# Designing a minibinder against a site of arginines and tryptophans

How does a small protein grip a surface that is both charged and greasy? This site, on a single-stranded DNA-binding protein from Actinomycetota, mixes arginines with two tryptophans and a leucine-proline patch. All structures and binding effects described here come from computational prediction, not laboratory testing.

Target sequence: MASASLRQRVNEVRVVGRASAPPERRTLPSGDEVVLFRVVVPRASGRGADTLPVSVGPAPLRGRPGPDQVGRRMLAQAERASAGDQVEVLGELRRRWWSAGTGRASRIEIRATSVTVIDPVDA

Starting 64-residue binder: QNVYDVKADGYSFILDRNLLTGDVEVYVLEPGEKEYEDIAVAPLDEQRRVTFVFKGRTYVIELQ

Folding the sequences together gives this model.
């Protein structure tokens, strides 16, 4: 039965660009890990580029990843990307929050489900 | 107002209403930490309440 309340929910991102900095691994308070990096995507105009923050994870230290997690192989894949490598990133847009001064700050990032090196800078 | 700060049980929560989907994204800041961790995505019901579970406890928060 098609739902009486049909709502299409789409949050899908695909970008192809170059990794702009060495990946950074962080441990969350939960003990889960994430890998952070940026992907640089030239604009269609040929002038300028977008530098897009990407997170891979969270990944549990042990056991199978939960519904909103990735496996540790994905973290390792992301860490192998070098600055200048061409990568394909698949994922979704998510907001990350942190405490800043007396308030809070946030940033939109790509939460990756897949990171693939397509063209390594140094083969 | 689409972003709400809620303090309970020594935790700080951010409830961020996604106006495109109608869901509330829930984040927690543990004591002594600086970065929030996302813990749930839950619908906003007709009474403007969001329900989520964190560390085995159920929270029911009414948004203004």
């Amino acid at each position: 039965m098609a739902s009486a309340s049909l709502r299409q929910r789409v949050n899908e991102v695909r970008v192809v660009g170059r990794a702009s900095a060495p990946p950074e691994r962080r441990t969350l308070p939960s003990g889960d890990e994430v890998v952070l990096f940026r992907v640089v995507v030239p604009r269609a105009s040929g002038r300028g580029a977008d530098t897009l923050p990407v997170s891979v994870g969270p990944a549990p230290l042990r056991g199978r990843p939960g519904p909103d997690q990735v496996g540790r192989r994905m973290l390792a894949q992301a860490e192998r990307a070098s600055a200048g490598d061409q990568v394909e990133v698949l994922g979704e847009l998510r907001r990350r929050w942190w405490s800043a001064g007396t308030g809070r700050a946030s940033r939109i990032e790509i939460r990756a489900t897949s990171v693939t090196v397509i063209d390594p800078v140094d083969a | 107002q689409n972003v709400y700060d809620v303090k309970a049980d020594g935790y700080s929560f951010i409830l961020d209403r996604n106006l495109l989907t109608g869901d509330v994204e829930v984040y927690v800041l543990e004591p002594g930490e600086k970065e929030y961790e996302d813990i749930a995505v839950a619908p906003l019901d007709e009474q403007r309440r969001v329900t989520f579970v964190f560390k085995g406890r159920t929270y029911v928060i009414e948004l203004q």

Each trial mutates the parent, the best binder so far.

## The central loop and its flanking strands

Trial 1. Binder Glu33 rests on target Pro29, while Glu37 touches target Leu28 and hydrogen-bonds to Ser30. Does the E33D, E37A variant retain less affinity than the parent?

Result: Yes, it is predicted to retain less. No reliable pose emerges, though alanine clearly cannot supply that side-chain hydrogen bond.

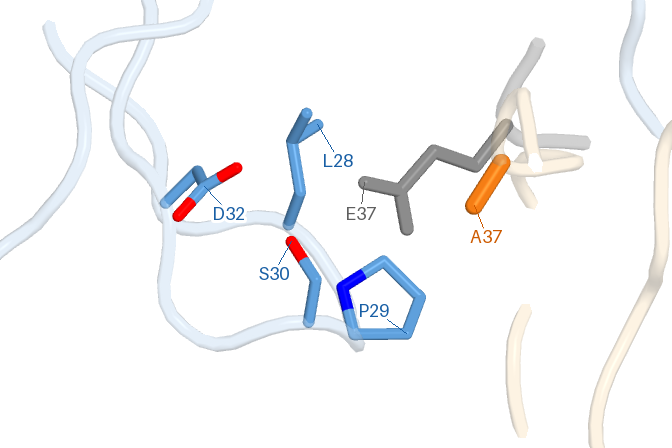
E37A near target Leu28, Pro29, Ser30 and Asp32, with old side chains gray, new ones orange and target residues blue. These views use one predicted model apiece and draw its polar contacts as dashes; the description keeps to bonds found in a majority of the models.

Trial 2. Binder Tyr36 pairs backbones with target Trp97 and lies against Trp97 and Trp98. Is binding gained or reduced with Y36R plus E33L, which replaces the Pro29 contact?

Result: Reduced, in the model. Docking is uncertain; another arginine may be unwelcome among the target's own.

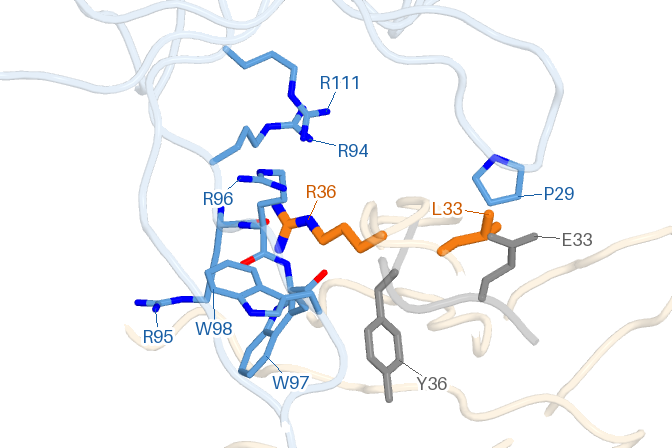
Y36R and E33L overlaid on the parent's pose, near target Pro29, Arg96, Trp97 and Trp98.

Trial 3. Binder Asp23 forms a salt bridge with target Arg9, and binder Leu29 grazes target Ser99. What should we expect from D23Y and L29Y?

Result: Binding is likely impaired. Tyrosine cannot form the salt bridge, but without a dependable pose the cause stays open.

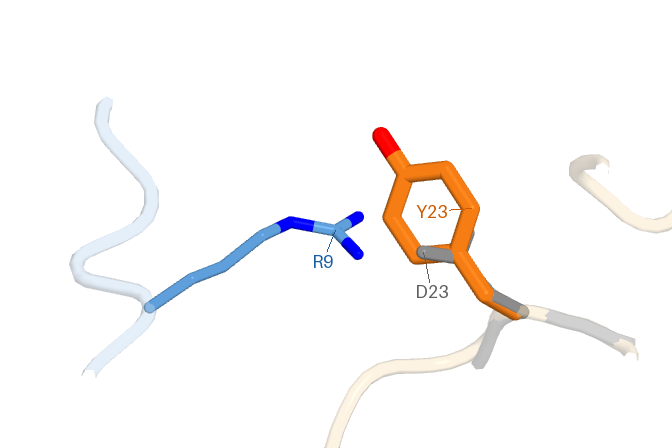
D23Y overlaid on the parent's pose, beside target Arg9.

Trial 4. Binder Asp16 pairs with target Arg95 and touches Trp97; Asp38 bridges target Arg94 and Arg111. Are D16V and D38Y tolerated?

Result: No, predicted affinity falls. The binder's placement becomes doubtful, plausibly because two acids facing arginines disappear.

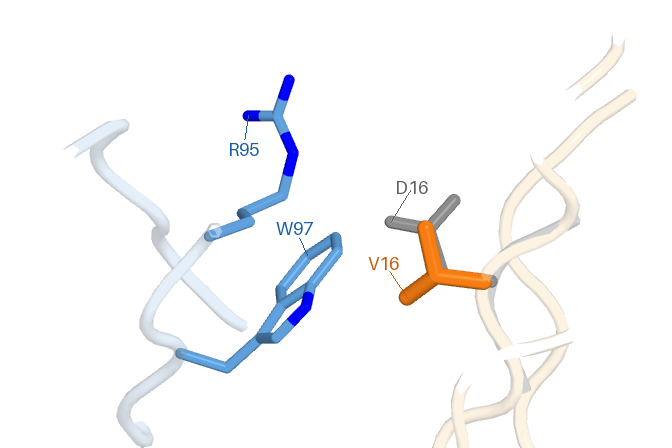
D16V overlaid on the parent's pose, near target Arg95 and Trp97.

Trial 5. In the loop, binder Lys34 pairs backbones with target Ser99, and Glu35 forms salt bridges with target Arg26 and Arg96. Do K34L and E35L hurt or help?

Result: They help predicted binding greatly, and this variant becomes the parent. Leu34 keeps the backbone pairing and meets target Trp98, while Leu35 nestles against target Leu28, Arg96 and Trp98. Binder Tyr36 gains a backbone hydrogen bond to Arg96. Covering nonpolar surface apparently outweighs the lost salt bridges, including Asp23's, though neither leucine is tested alone.

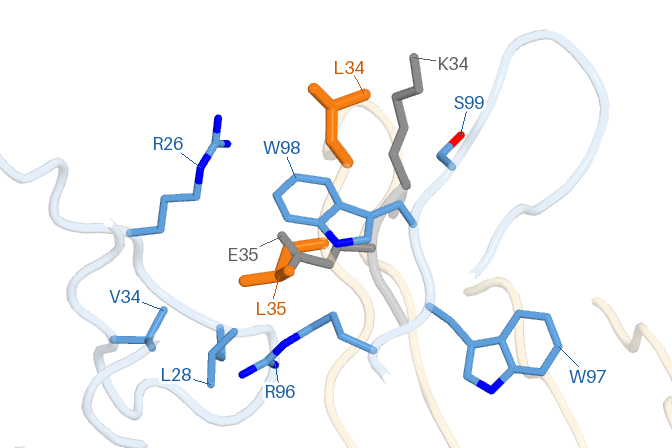
K34L and E35L among target Arg26, Leu28, Arg96, Trp98 and Ser99.

Trial 6. Binder Leu34 now lies on target Trp98, and Asp38 still bridges target Arg94 and Arg111. Do L34I and D38Q leave less affinity?

Result: Yes, far less is predicted. No credible pose remains. Glutamine lacks the charge, and isoleucine's branching may strain the loop.

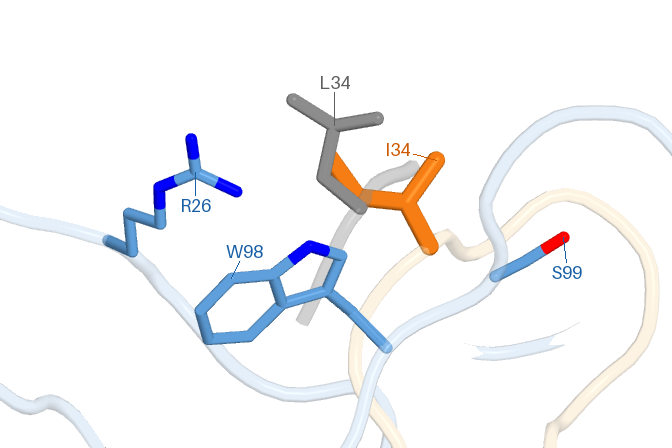
L34I near target Arg26, Trp98 and Ser99.

Trial 7. Binder Ile14 sits against target Trp97 and Arg104; Glu37 lines target Leu28 to Ser30, hydrogen-bonding to the serine. Is binding gained or reduced with I14Y and E37M?

Result: Sharply reduced, by prediction. The arrangement is unresolved; tyrosine may crowd Trp97, and methionine is a poor hydrogen-bond partner.

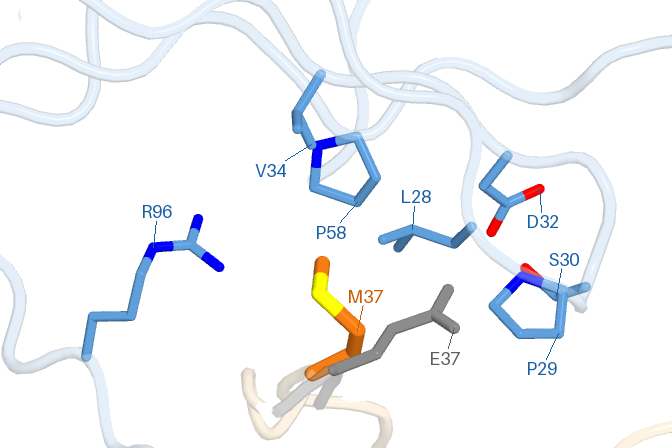
E37M near target Leu28, Pro29, Ser30 and Asp32.

Trial 8. Binder Tyr36 contacts both target tryptophans, and Glu37 holds target Ser30. What is expected of Y36M and E37S?

Result: Binding is likely much impaired. The model settles on no pose; losing both an aromatic ring and the acid's reach could explain it.

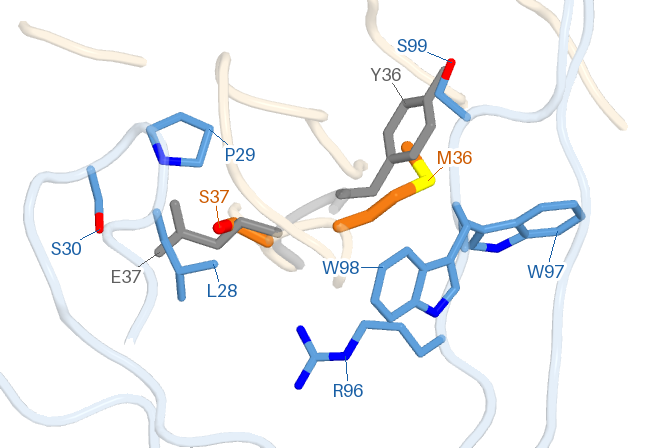
Y36M and E37S overlaid on the parent's pose, near target Ser30, Trp97 and Trp98.

Trial 9. Binder Tyr27 leans on target Trp97. Is Y27R tolerated together with E37A, which removes the side chain facing target Ser30?

Result: No, computed affinity drops steeply. With no trustworthy pose, charge repulsion and lost hydrogen bonding both remain suspects.

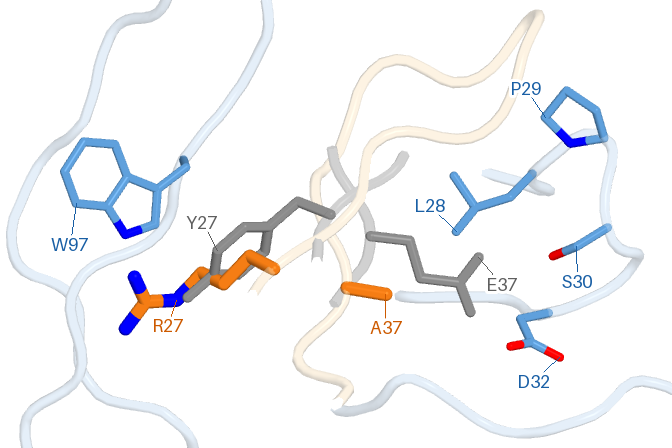
Y27R and E37A near target Leu28, Pro29, Ser30 and Trp97.

## The edges at target Arg104 and Pro29

Trial 10. Binder Asp5 forms a salt bridge with target Arg104, and Phe54 covers target Pro29. Do D5H and F54Q hurt or help?

Result: They hurt modelled binding. His5 offers Arg104 a hydrogen bond instead, Gln54 makes no lasting contact, and binder Leu35 slips off target Arg96 and Trp98. Weaker holds at the edges may loosen the centre.

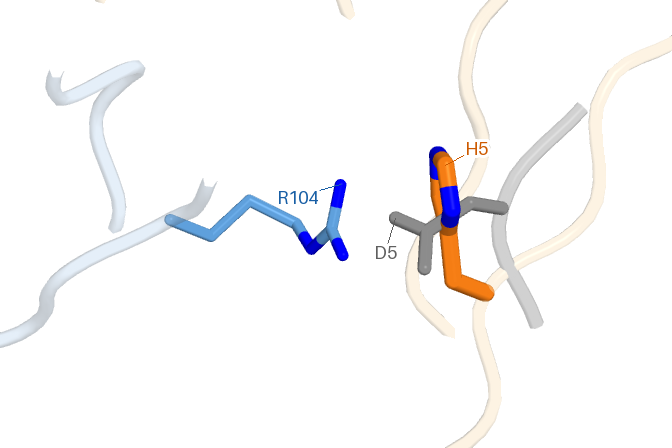
D5H beside target Arg104.

Trial 11. Binder Glu37 bonds to target Ser30 but sits near the like-charged target Asp32; Lys55 hydrogen-bonds to the backbone of target Pro29. Do E37D and K55I leave less affinity?

Result: Yes, less is expected. Asp37 keeps the Ser30 hydrogen bonds and avoids Asp32, but no longer packs against the serine. Ile55 merely brushes Pro29. The lost contacts seem to outweigh any relief from repulsion.

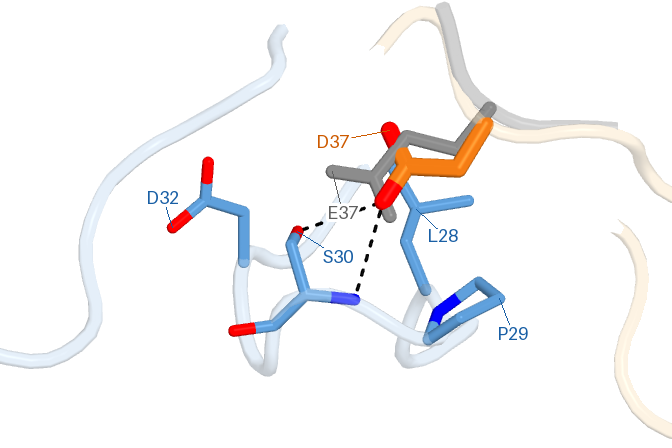
E37D near target Leu28, Pro29, Ser30 and Asp32.

## The loop and sheet around the target's tryptophans

Trial 12. Binder Val24 has no stable target contact, while Leu34 meets target Trp98. Is binding gained or reduced with V24F and L34K?

Result: Greatly reduced, the model suggests, with no convincing pose. The restored lysine may repel target Arg26, or phenylalanine may disturb the binder's fold.

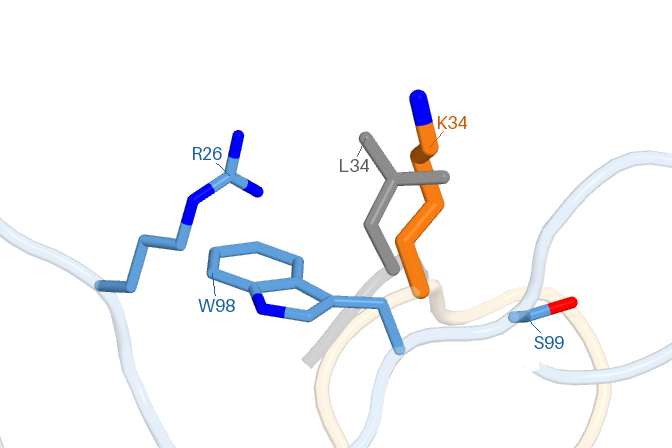
L34K near target Arg26, Trp98 and Ser99.

Trial 13. Binder Leu34 pairs backbones with target Ser99, and Leu35 fits among target Leu28, Arg96 and Trp98. What should we expect from L34P and L35F?

Result: Binding is likely severely impaired. Docking is unreliable; proline restricts the backbone and lacks its amide hydrogen, while phenylalanine may be too bulky.

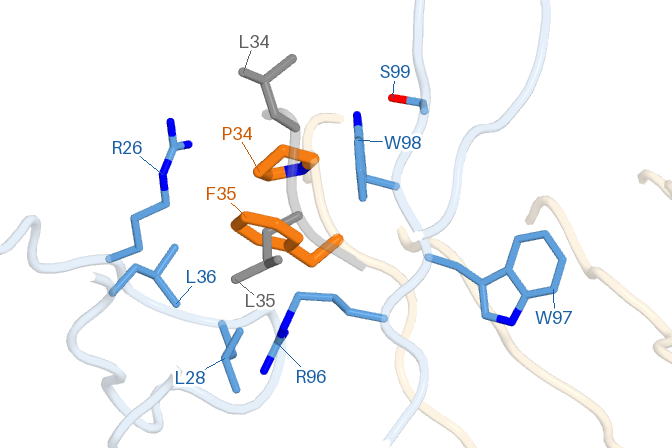
L34P and L35F near target Leu28, Arg96, Trp98 and Ser99.

Trial 14. Binder Asp38 engages target Arg94 and Arg111, and Lys55 bonds to target Pro29. Are D38Q and K55P tolerated?

Result: No, much of the predicted affinity is lost, along with a definite pose. Every replacement of Asp38 accompanies a loss, suggesting its charge matters, although each comes with a second mutation.

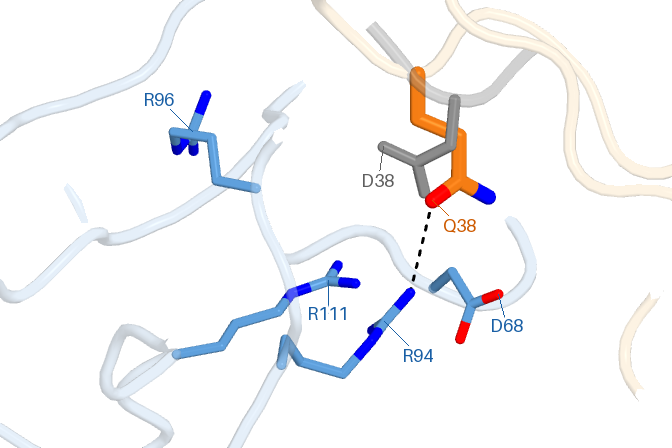
D38Q near target Arg94, Arg96 and Arg111.

Trial 15. Binder Ile14 touches target Trp97 and Arg104, and Phe54 touches target Pro29. Do I14W and F54M hurt or help?

Result: They hurt badly in the prediction, leaving the pose undetermined. As with tyrosine, position 14 may lack room for a ring.

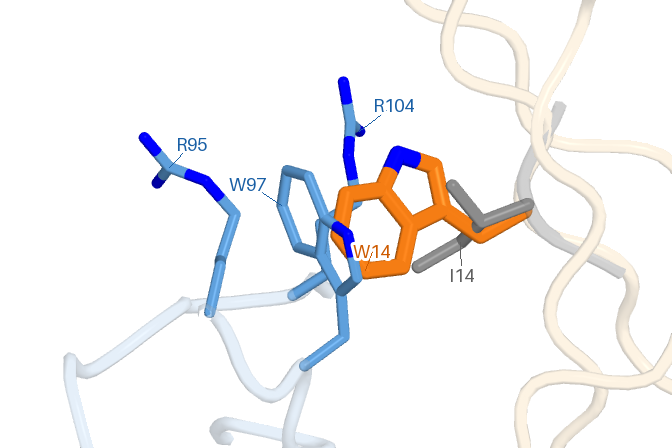
I14W overlaid on the parent's pose, near target Arg95, Trp97 and Arg104.

Trial 16. Binder Asp5 pairs with target Arg104, and Tyr27 rests on target Trp97. Do D5W and Y27V leave less affinity?

Result: Yes, far less is computed. No firm pose appears, perhaps because a salt bridge and an aromatic contact go together.

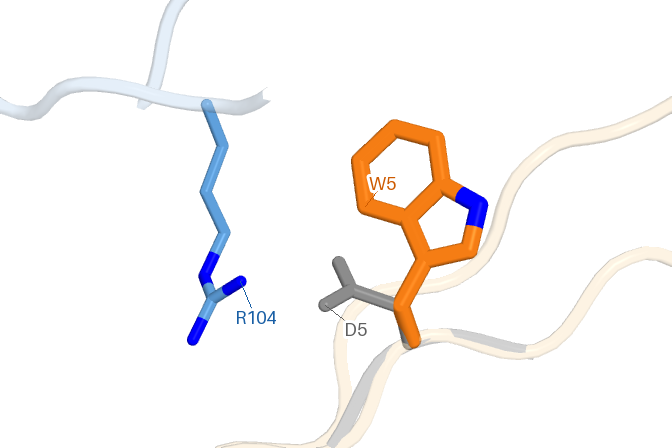
D5W overlaid on the parent's pose, beside target Arg104.

Trial 17. In this parent, binder Asp16 only skims target Trp97, while Leu34 contacts target Trp98 and Ser99. Is binding gained or reduced with D16E and L34N?

Result: Gained, by prediction, so both mutations enter the parent. Glu16 forms a salt bridge with target Arg95, probably through its longer reach. Asn34 keeps leucine's contacts and hydrogen-bonds to target Arg26, which also pairs with binder Glu33. Position 34 therefore need not be hydrophobic.

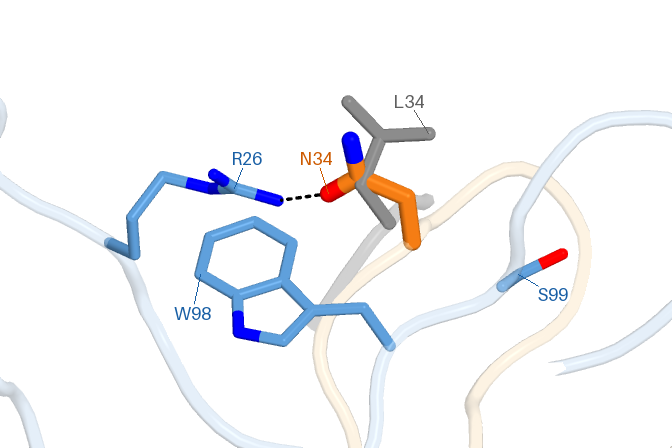
L34N near target Arg26, Trp98 and Ser99.

Trial 18. Binder Val3 touches target Trp97 and Arg104, and Tyr27 touches Trp97. What is expected of V3E and Y27W?

Result: Binding is likely improved, and both are kept. Glu3 stays against Trp97 while forming a salt bridge with Arg104; the larger Trp27 spans target Arg96 and Trp97. Either addition could drive the gain.

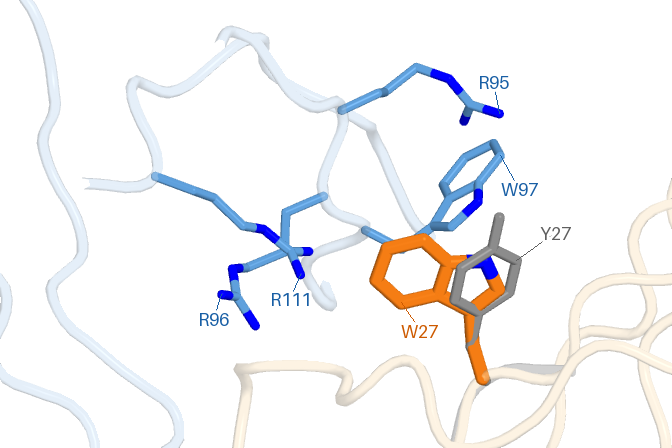
Y27W near target Arg95, Arg96, Trp97 and Arg111.

## What this target wants

The best design carries V3E, D16E, Y27W, K34N and E35L. It is predicted to bind far better than the start, with a confidently modelled interface.

Final sequence: QNEYDVKADGYSFILERNLLTGDVEVWVLEPGENLYEDIAVAPLDEQRRVTFVFKGRTYVIELQ

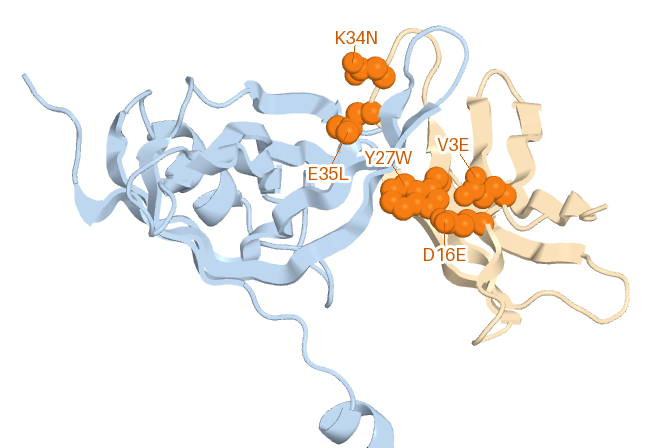
The final complex, with the target pale blue, the binder pale orange and mutated side chains as orange spheres.

The predictions favor a nonpolar centre: binder Leu35 and Tyr36 at target Trp98, with Tyr36, Ile14 and a large aromatic at 27 around target Trp97. Binder positions 34 and 36 pair backbones with the target's strand, and Asn34 adds a bond to target Arg26.

Around this centre they favor acids: binder positions 3 and 5 for target Arg104, 16 for Arg95, 25 and 38 for Arg94, 38 also for Arg111, and 33 for Arg26. Binder Glu37, Phe54 and Lys55 hold the target's Leu28 to Ser30 segment.

Because mutations come in pairs, individual effects remain inferences. Still, the predictions argue against new positive charges near the arginines, rings at binder position 14, proline at 34, and removing the acids at 5, 37 or 38.